# Changing a minibinder against a Sphingomonadales Omp19 domain protein

The target is the alkaline proteinase inhibitor/outer membrane lipoprotein Omp19 domain-containing protein from Sphingomonadales.

Target sequence, possibly a single domain: MRLWAAGALVAAMGTTPAHAQEIVGDMAGPYQIVPTDGGPACGIQLTAEPIGKAWRARPDASCAARVGASAGVVAWEPMDGILLLDARGKPAMTFIEDETALPASPDLQAPKHYLVPRITGYTHLPQPSELVGRWTLRRKGRAPCVLTFTATPAYSSAPRRGVTLGKGCAGSPLPARLTRWSMEDMKIMLWGPGDDMLALAPVADNRYVAEPGRWELSR

Starting binder sequence: MLRYRLLKSTPDERRYIIEVEVNGKPAEARVVRRRRVESETHYRFEISIDVVDAKTGKLLGEERIEKRVPGAPWPFKLPSLRLVRRLVRFLEAQ

Here is the predicted structure of the unmutated complex.
């Protein structure tokens, strides 16, 4: 009995190089490809299952129609970012990693795409016109702050647009000092002077959260 | 093919070793990615990379990046492979 169990452990350790897969196992999971033109996102599973010299990737059935470049993807690699590979081992999509930015396709490809861990209930990258209107900014232990995103851009071609503060926004320095909003790297940015700002990441359509302060913006 | 060993992974720190080669010789890239709360609105984000000779432990090169960021960095769980490869290429060009 112990000899059989010892043999099984040795065989399992000899057939799966656990050390070679530690970071791939940590990175593996459900992701989504998000077009920056506002088209619908699609899911893709990045796995730790070996396939040749790479790892198996499984685009959801919707990806072929939503993100045409993903149609033939069967594998991935964590090289200088994340490479999605076709059945011939050729790059189909490339997502460049950076120090603190999200993995994104190179600027020369249009539309640009992001690759992020899957966000349940997040269907697309909203364009600025979709974000205009009433929002509520909340933090535990404070009155809700009602604010309005306006369409009026800052002077010239600046990406920041106006914020009108309404009921519940008197807390200082935040939210009272907020004056502008923008969308940057899938985050809603709320801007005030200096360091009086919030960077809110999507947790679903129309629901964004900031860290470290634990602010939530929703509608 | 890069080989990784994950030594620590918490919301605030990732520490790992990437096996690399520098001019054909075995080396290790020892990477620490760390964040700490700096204010109600900002993190301080740090990346430390040491490339050492695998046999002797001699430091061959290093890189330090420090940034003040208004929210959690995107994506925090990636291993900084591009930065490690850039440092290795720099060392090979010496």

All structures and outcomes here come from computing and comparing predicted complexes, and none is measured.

1. The first trial makes W74P/P75F in a binder loop, where W74 rests on target L102 and V116 and P75 has no steady partner. How does the result compare with the start? It is predicted to bind comparably, so the start remains the working design. P74 keeps only L102, while F75 reaches target Y31, I82, P103 and P117. The new ring may make up for the lost one.

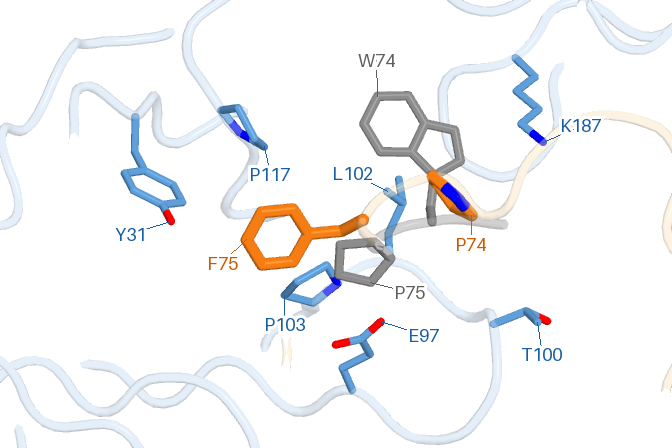
W74P/P75F near target Y31, L102, P103 and P117, with old side chains gray, new ones orange and target residues blue. Only one of the repeated predictions is pictured each time, with dashes for its possible hydrogen bonds; the text follows the consensus of the predictions, so the two can differ.

2. Binder Y4 lies against target I23, and binder S80 grazes target E97. What does Y4V/S80Q do to binding? It leaves predicted binding as it is, and the working design stays. V4 still meets I23, and Q80 only brushes target E97, D98 and E99. Contact with I23 apparently does not require an aromatic ring.

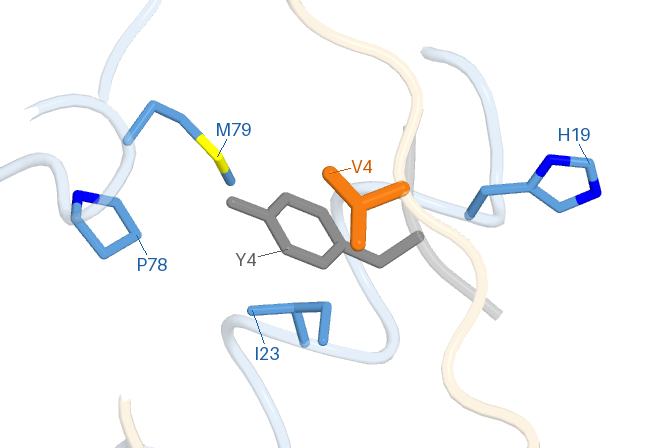
Y4V beside target H19, I23, P78 and M79.

3. In the binder's loops, E40 forms a salt bridge with target R139 and a backbone hydrogen bond with target G213, while K77 lightly touches target D26, M27, Y31 and P117. Does E40K/K77D improve recognition? No, predicted recognition worsens, and the pair is dropped. K40 loses both links, D77 just grazes D26, and the binder shifts, breaking the salt bridge from its K67 to target E99. Each reversal puts a charge near a like charge, so either could be responsible.

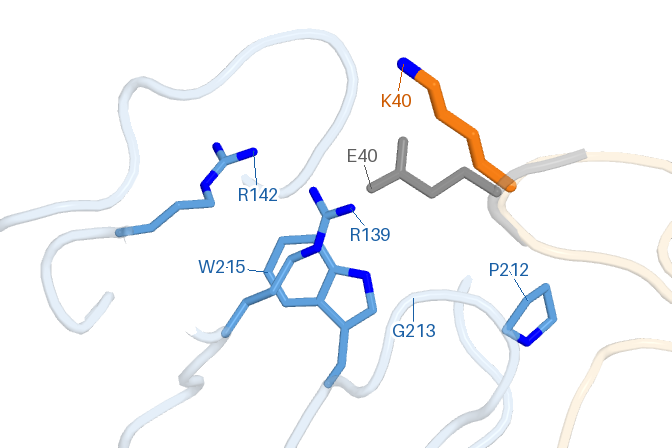
E40K with target R139, P212 and G213.

4. E40M/K67Y replaces the binder's salt-bridge partners for target R139 and E99, respectively. Is it an upgrade over the working design? No, it is a predicted downgrade and is set aside. M40 lies against target R139, P173 and L174, Y67 meets target T100, and the binder changes position. Uncharged packing seems a poor substitute for the charge pairs, though their separate costs are unknown.

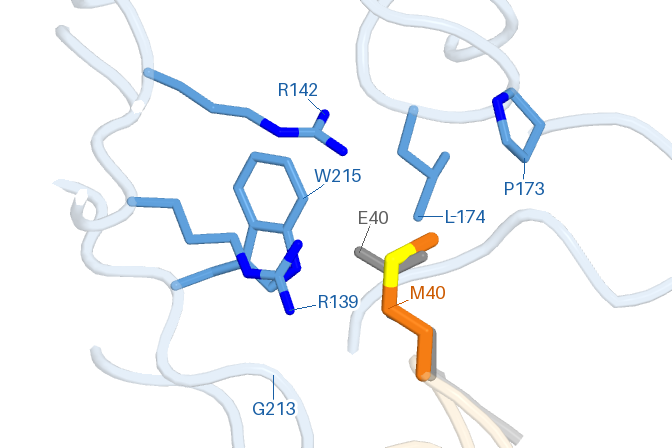
E40M among target R139, P173 and L174.

5. On the binder's third strand, R33 hydrogen-bonds to the backbone of target E99, and V37 sits on target P212. Does R33Q/V37A damage binding? It doesn't; predicted binding is stable, though with no gain the pair is not kept. Q33 has no lasting contact, while A37 still reaches P212. The arginine's hydrogen bond therefore looks dispensable.

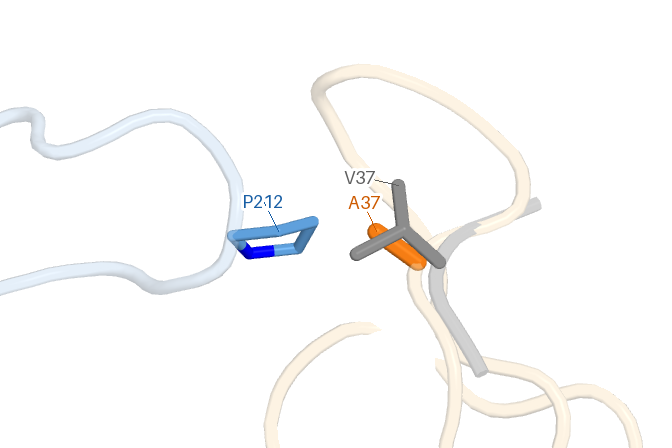
V37A next to target P212.

6. Binder L78 nestles among target M27, I82, E97 and P103, while binder E40 holds target R139 and G213. After E40V/L78I, how well does the binder bind? Less well than before, by prediction, so neither change stays. V40 makes only glancing contacts, and I78 keeps E97 and P103 but loses M27 and I82. The missing acid is a plausible cause, although isoleucine's different branching may contribute.

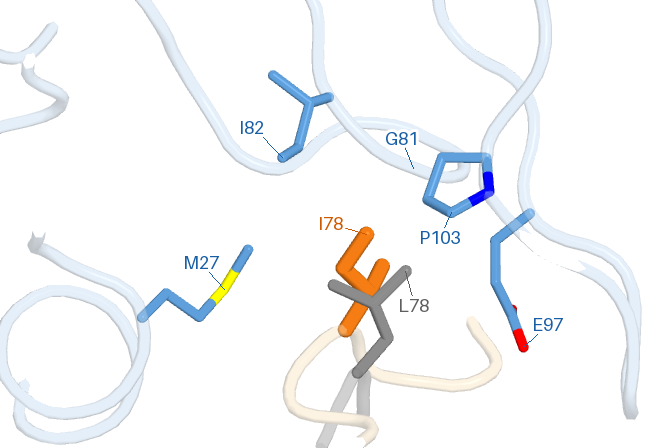
L78I among target M27, I82, E97 and P103.

7. R33M/E40R alters the binder arginine that bonds to target E99's backbone and the glutamate paired with target R139. How does it compare with the working design? It is predicted to bind worse and is discarded. M33 finds no steady partner, and R40 touches target P173 while bringing its positive charge close to R139. Since losing the bond at position 33 is tolerated in trial 5, suspicion falls on position 40, where attraction turns to repulsion.

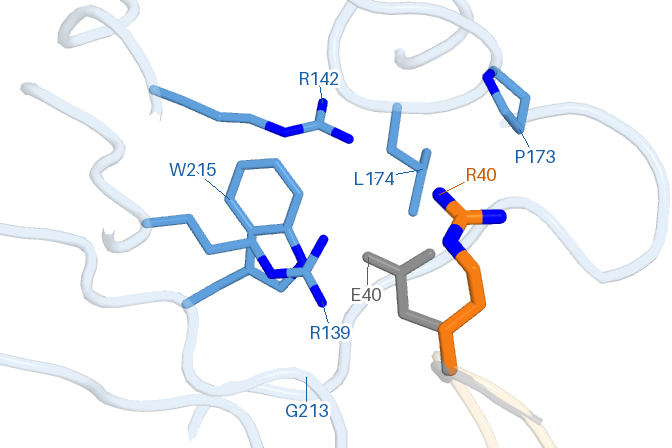
E40R with target R139, P173 and G213.

8. Binder W74 covers target L102 and V116, and R85, on the binder's helix, pairs with target D80. How does W74F/R85K affect binding? Modelled binding is much the same, and the working design stands. F74 keeps both partners and adds target I119, while K85 preserves the salt bridge. Each change retains the old residue's basic chemistry, aromatic or positive, which probably explains the tolerance.

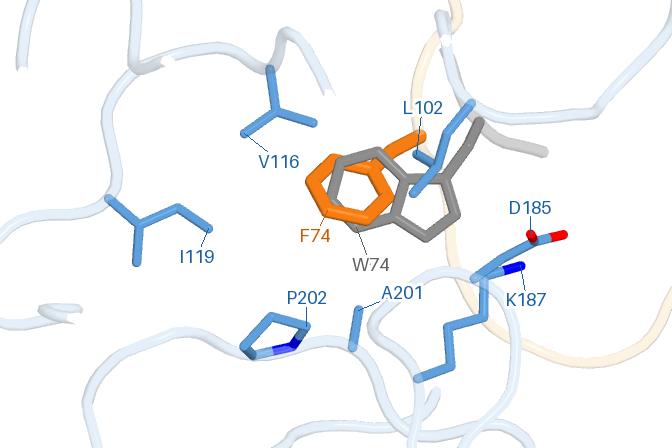
W74F beside target L102, V116 and I119.

9. Binder P70, on the fifth strand, lies over target M197 and A199, and nearby W74 over target L102 and V116. Does P70K/W74E confer better recognition? No, computed recognition declines, and the pair is rejected. K70 meets target M189, W191 and M197, and its backbone bonds to target K187. E74 touches target T100 and forms a salt bridge with K187, but leaves the hydrophobic patch. The new polar links may not repay that loss, or the loss of proline's rigidity.

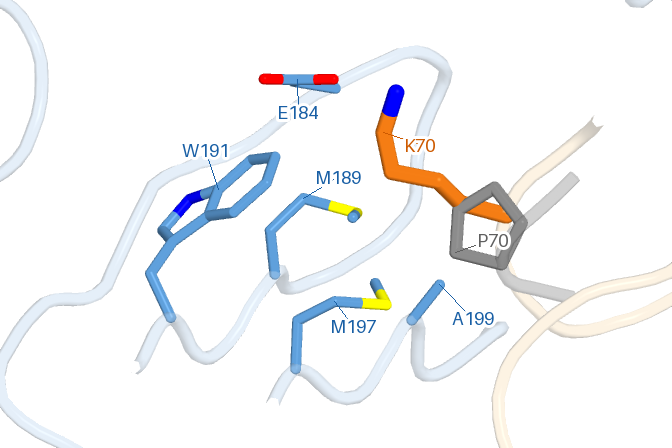
P70K near target M189, W191, M197 and A199.

10. Binder I65 leans on target E99 from the fifth strand, while binder P75 has no regular contact. Is I65V/P75F an upgrade? No, it is predicted to be a sideways move and is not adopted. The shorter V65 hardly reaches E99, and F75 finds no stable partner. The ring's contacts in trial 1 may therefore depend on the accompanying W74P.

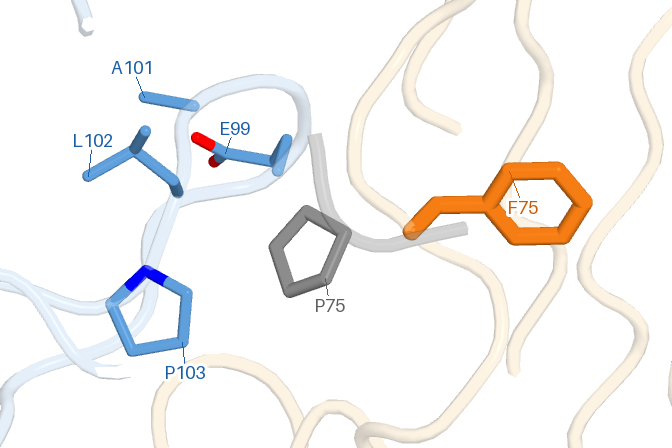
P75F with target A101, L102 and P103.

11. Binder I47 and I65, on neighboring strands, both press against target E99. Does I47L/I65V harm binding? It doesn't; predicted binding holds level, and the working design is unchanged. Both new side chains merely skim E99, which suggests that close hydrophobic contact with this acidic residue contributes little.

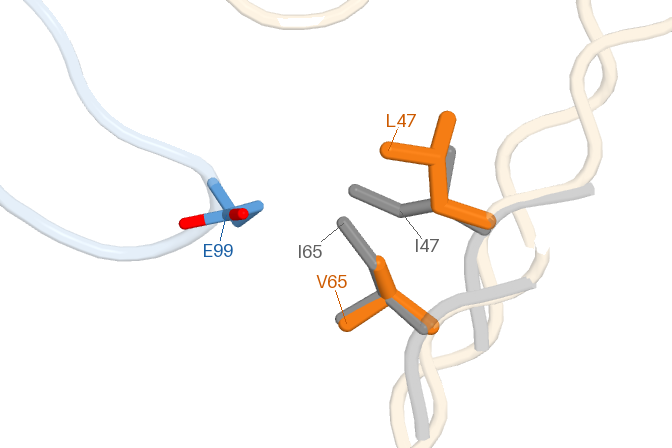
I47L/I65V around target E99.

12. On the binder's first strand, L6 bonds through its backbone to target E22 and rests on target D26, which binder S9 only brushes. After L6T/S9N, how well does it bind? About as well as before, by prediction, so the pair is not retained. T6 keeps the backbone bond, contacts both acids and hydrogen-bonds to D26, while N9 stays marginal. Binder R14 loses its salt bridge to D26, so gains and losses may cancel.

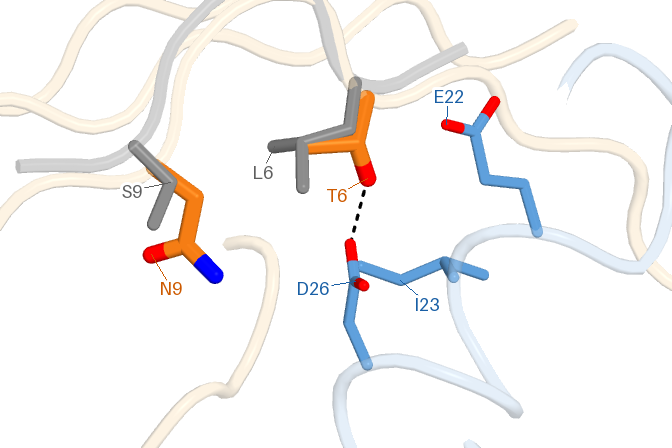
L6T/S9N beside target E22, I23 and D26.

13. E40D/L78M changes the binder's link to target R139 and G213, and the leucine lying among target M27, I82, E97 and P103. How does it compare with the working design? It is predicted to bind comparably and does not replace it. D40 preserves both the salt bridge and the backbone bond, while M78 keeps only E97. Every trial that removes the acid at position 40 fares worse, so charge seems to matter more there than length, although each of those trials includes another change.

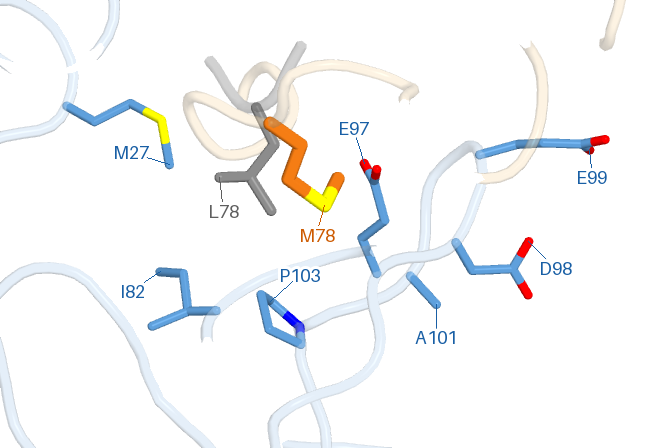
L78M among target M27, I82, E97 and P103.

14. Binder Y4 contacts target I23, while R89, on the binder's helix, has no steady partner. What does Y4N/R89D do to binding? It boosts predicted binding, and this becomes the working design. N4 still meets I23, and D89 just grazes target M1. Elsewhere, binder S9 gains a hydrogen bond to target D26, and binder I18 reaches I23. The changed residues' own contacts do not explain the gain, which may come from their neighbors settling better.

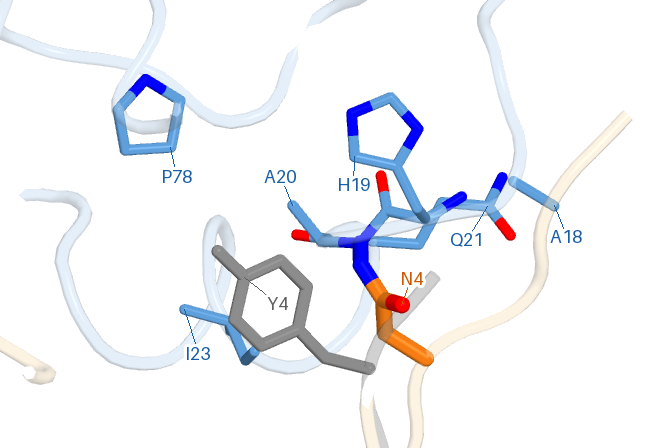
Y4N near target H19, A20, Q21 and I23.

15. Binder N4 now sits on target I23, and binder S80 lightly touches target E97. Does N4Y/S80G improve recognition? No, predicted recognition worsens, so N4 and S80 stay. Y4 spreads across target I23, V24 and P78, and the G80 backbone bonds to E97, but binder I18 loses I23. The ring may displace that neighbor, or glycine may loosen the loop. The result fits a preference for asparagine at position 4 without isolating it.

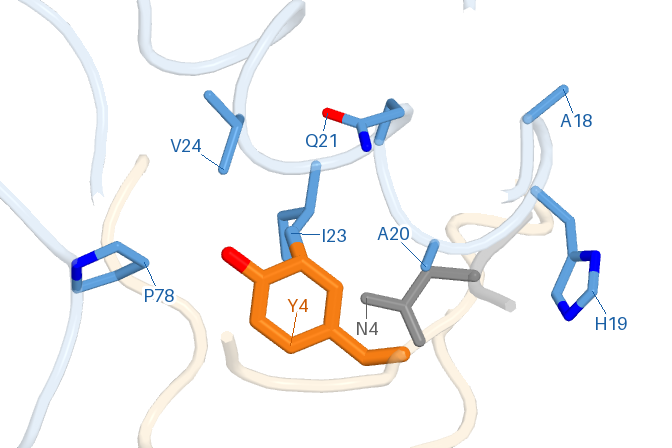
N4Y near target I23, V24 and P78.

16. In the loop before the binder's helix, K77 skims target D26, M27, A28 and Y31, and P79 rests on target I23 and M27. Is K77R/P79R an upgrade? Yes, it is a predicted upgrade and becomes the working design. R77 lies along target D26 and P117 and hydrogen-bonds to target Y31. R79 trades the proline's partners for contact with target T100 and hydrogen bonds to the backbone of T100 and A101. Between them, binder L78 gains Y31 and P117. Arginine's reach and hydrogen-bond donors probably suit this surface, though neither change can take sole credit.

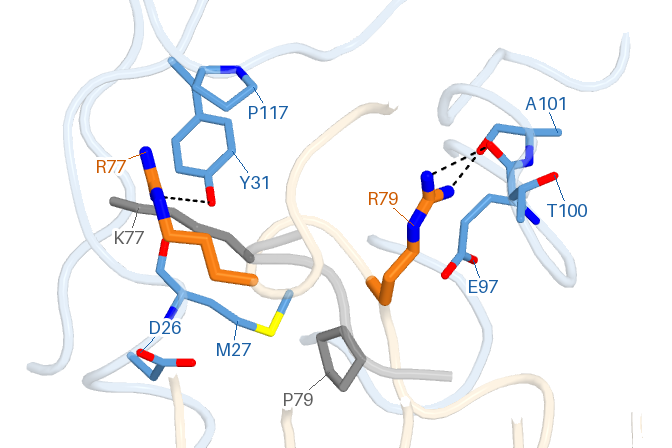
K77R/P79R with target D26, Y31, T100, A101 and P117.

The best design overall comes from trial 16 and carries Y4N/K77R/P79R/R89D. It is predicted to bind far better than the start, and its interface is modelled with confidence.

Final binder sequence: MLRNRLLKSTPDERRYIIEVEVNGKPAEARVVRRRRVESETHYRFEISIDVVDAKTGKLLGEERIEKRVPGAPWPFRLRSLRLVRRLVDFLEAQ

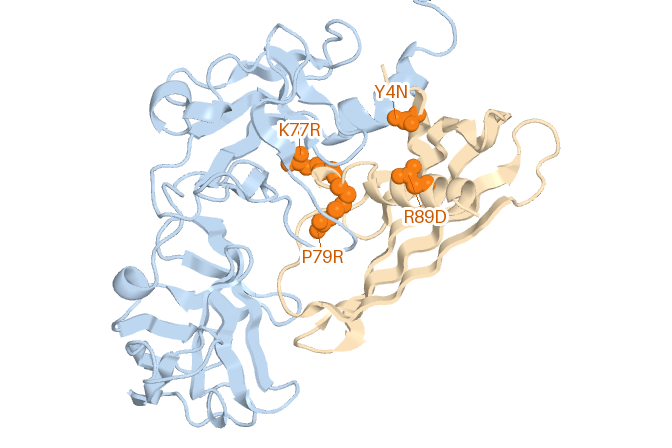
The whole final complex, with the target pale blue, the binder pale orange and side chains that differ from the start as orange spheres.

What, then, does this target want? The predictions most consistently favor an acid at binder position 40, glutamate or aspartate, paired with target R139 beside a backbone bond to target G213. At binder position 74 they favor a nonpolar side chain against target L102: tryptophan and phenylalanine both serve, as does proline when F75 accompanies it. They also favor arginines at binder positions 77 and 79, bonding to target Y31 and the backbone of T100 and A101, and binder N4 together with D89. Each of those gains is established only for the pair.

The final model also sets positive binder residues against the target's acids: R14 with D26, K67 and R86 with E99, R68 with D195, and R82 with D80. Their individual worth is untested. Binder positions 6, 9, 33, 37, 47, 65 and 85 accept modest changes with little predicted effect. The predictions argue against a neutral or positive residue at position 40, against charging positions 70 and 74 together, and against combining Y4 with G80. Binder D77, Y67 and I78 remain uncertain, because each appears only alongside the loss of the acid at position 40.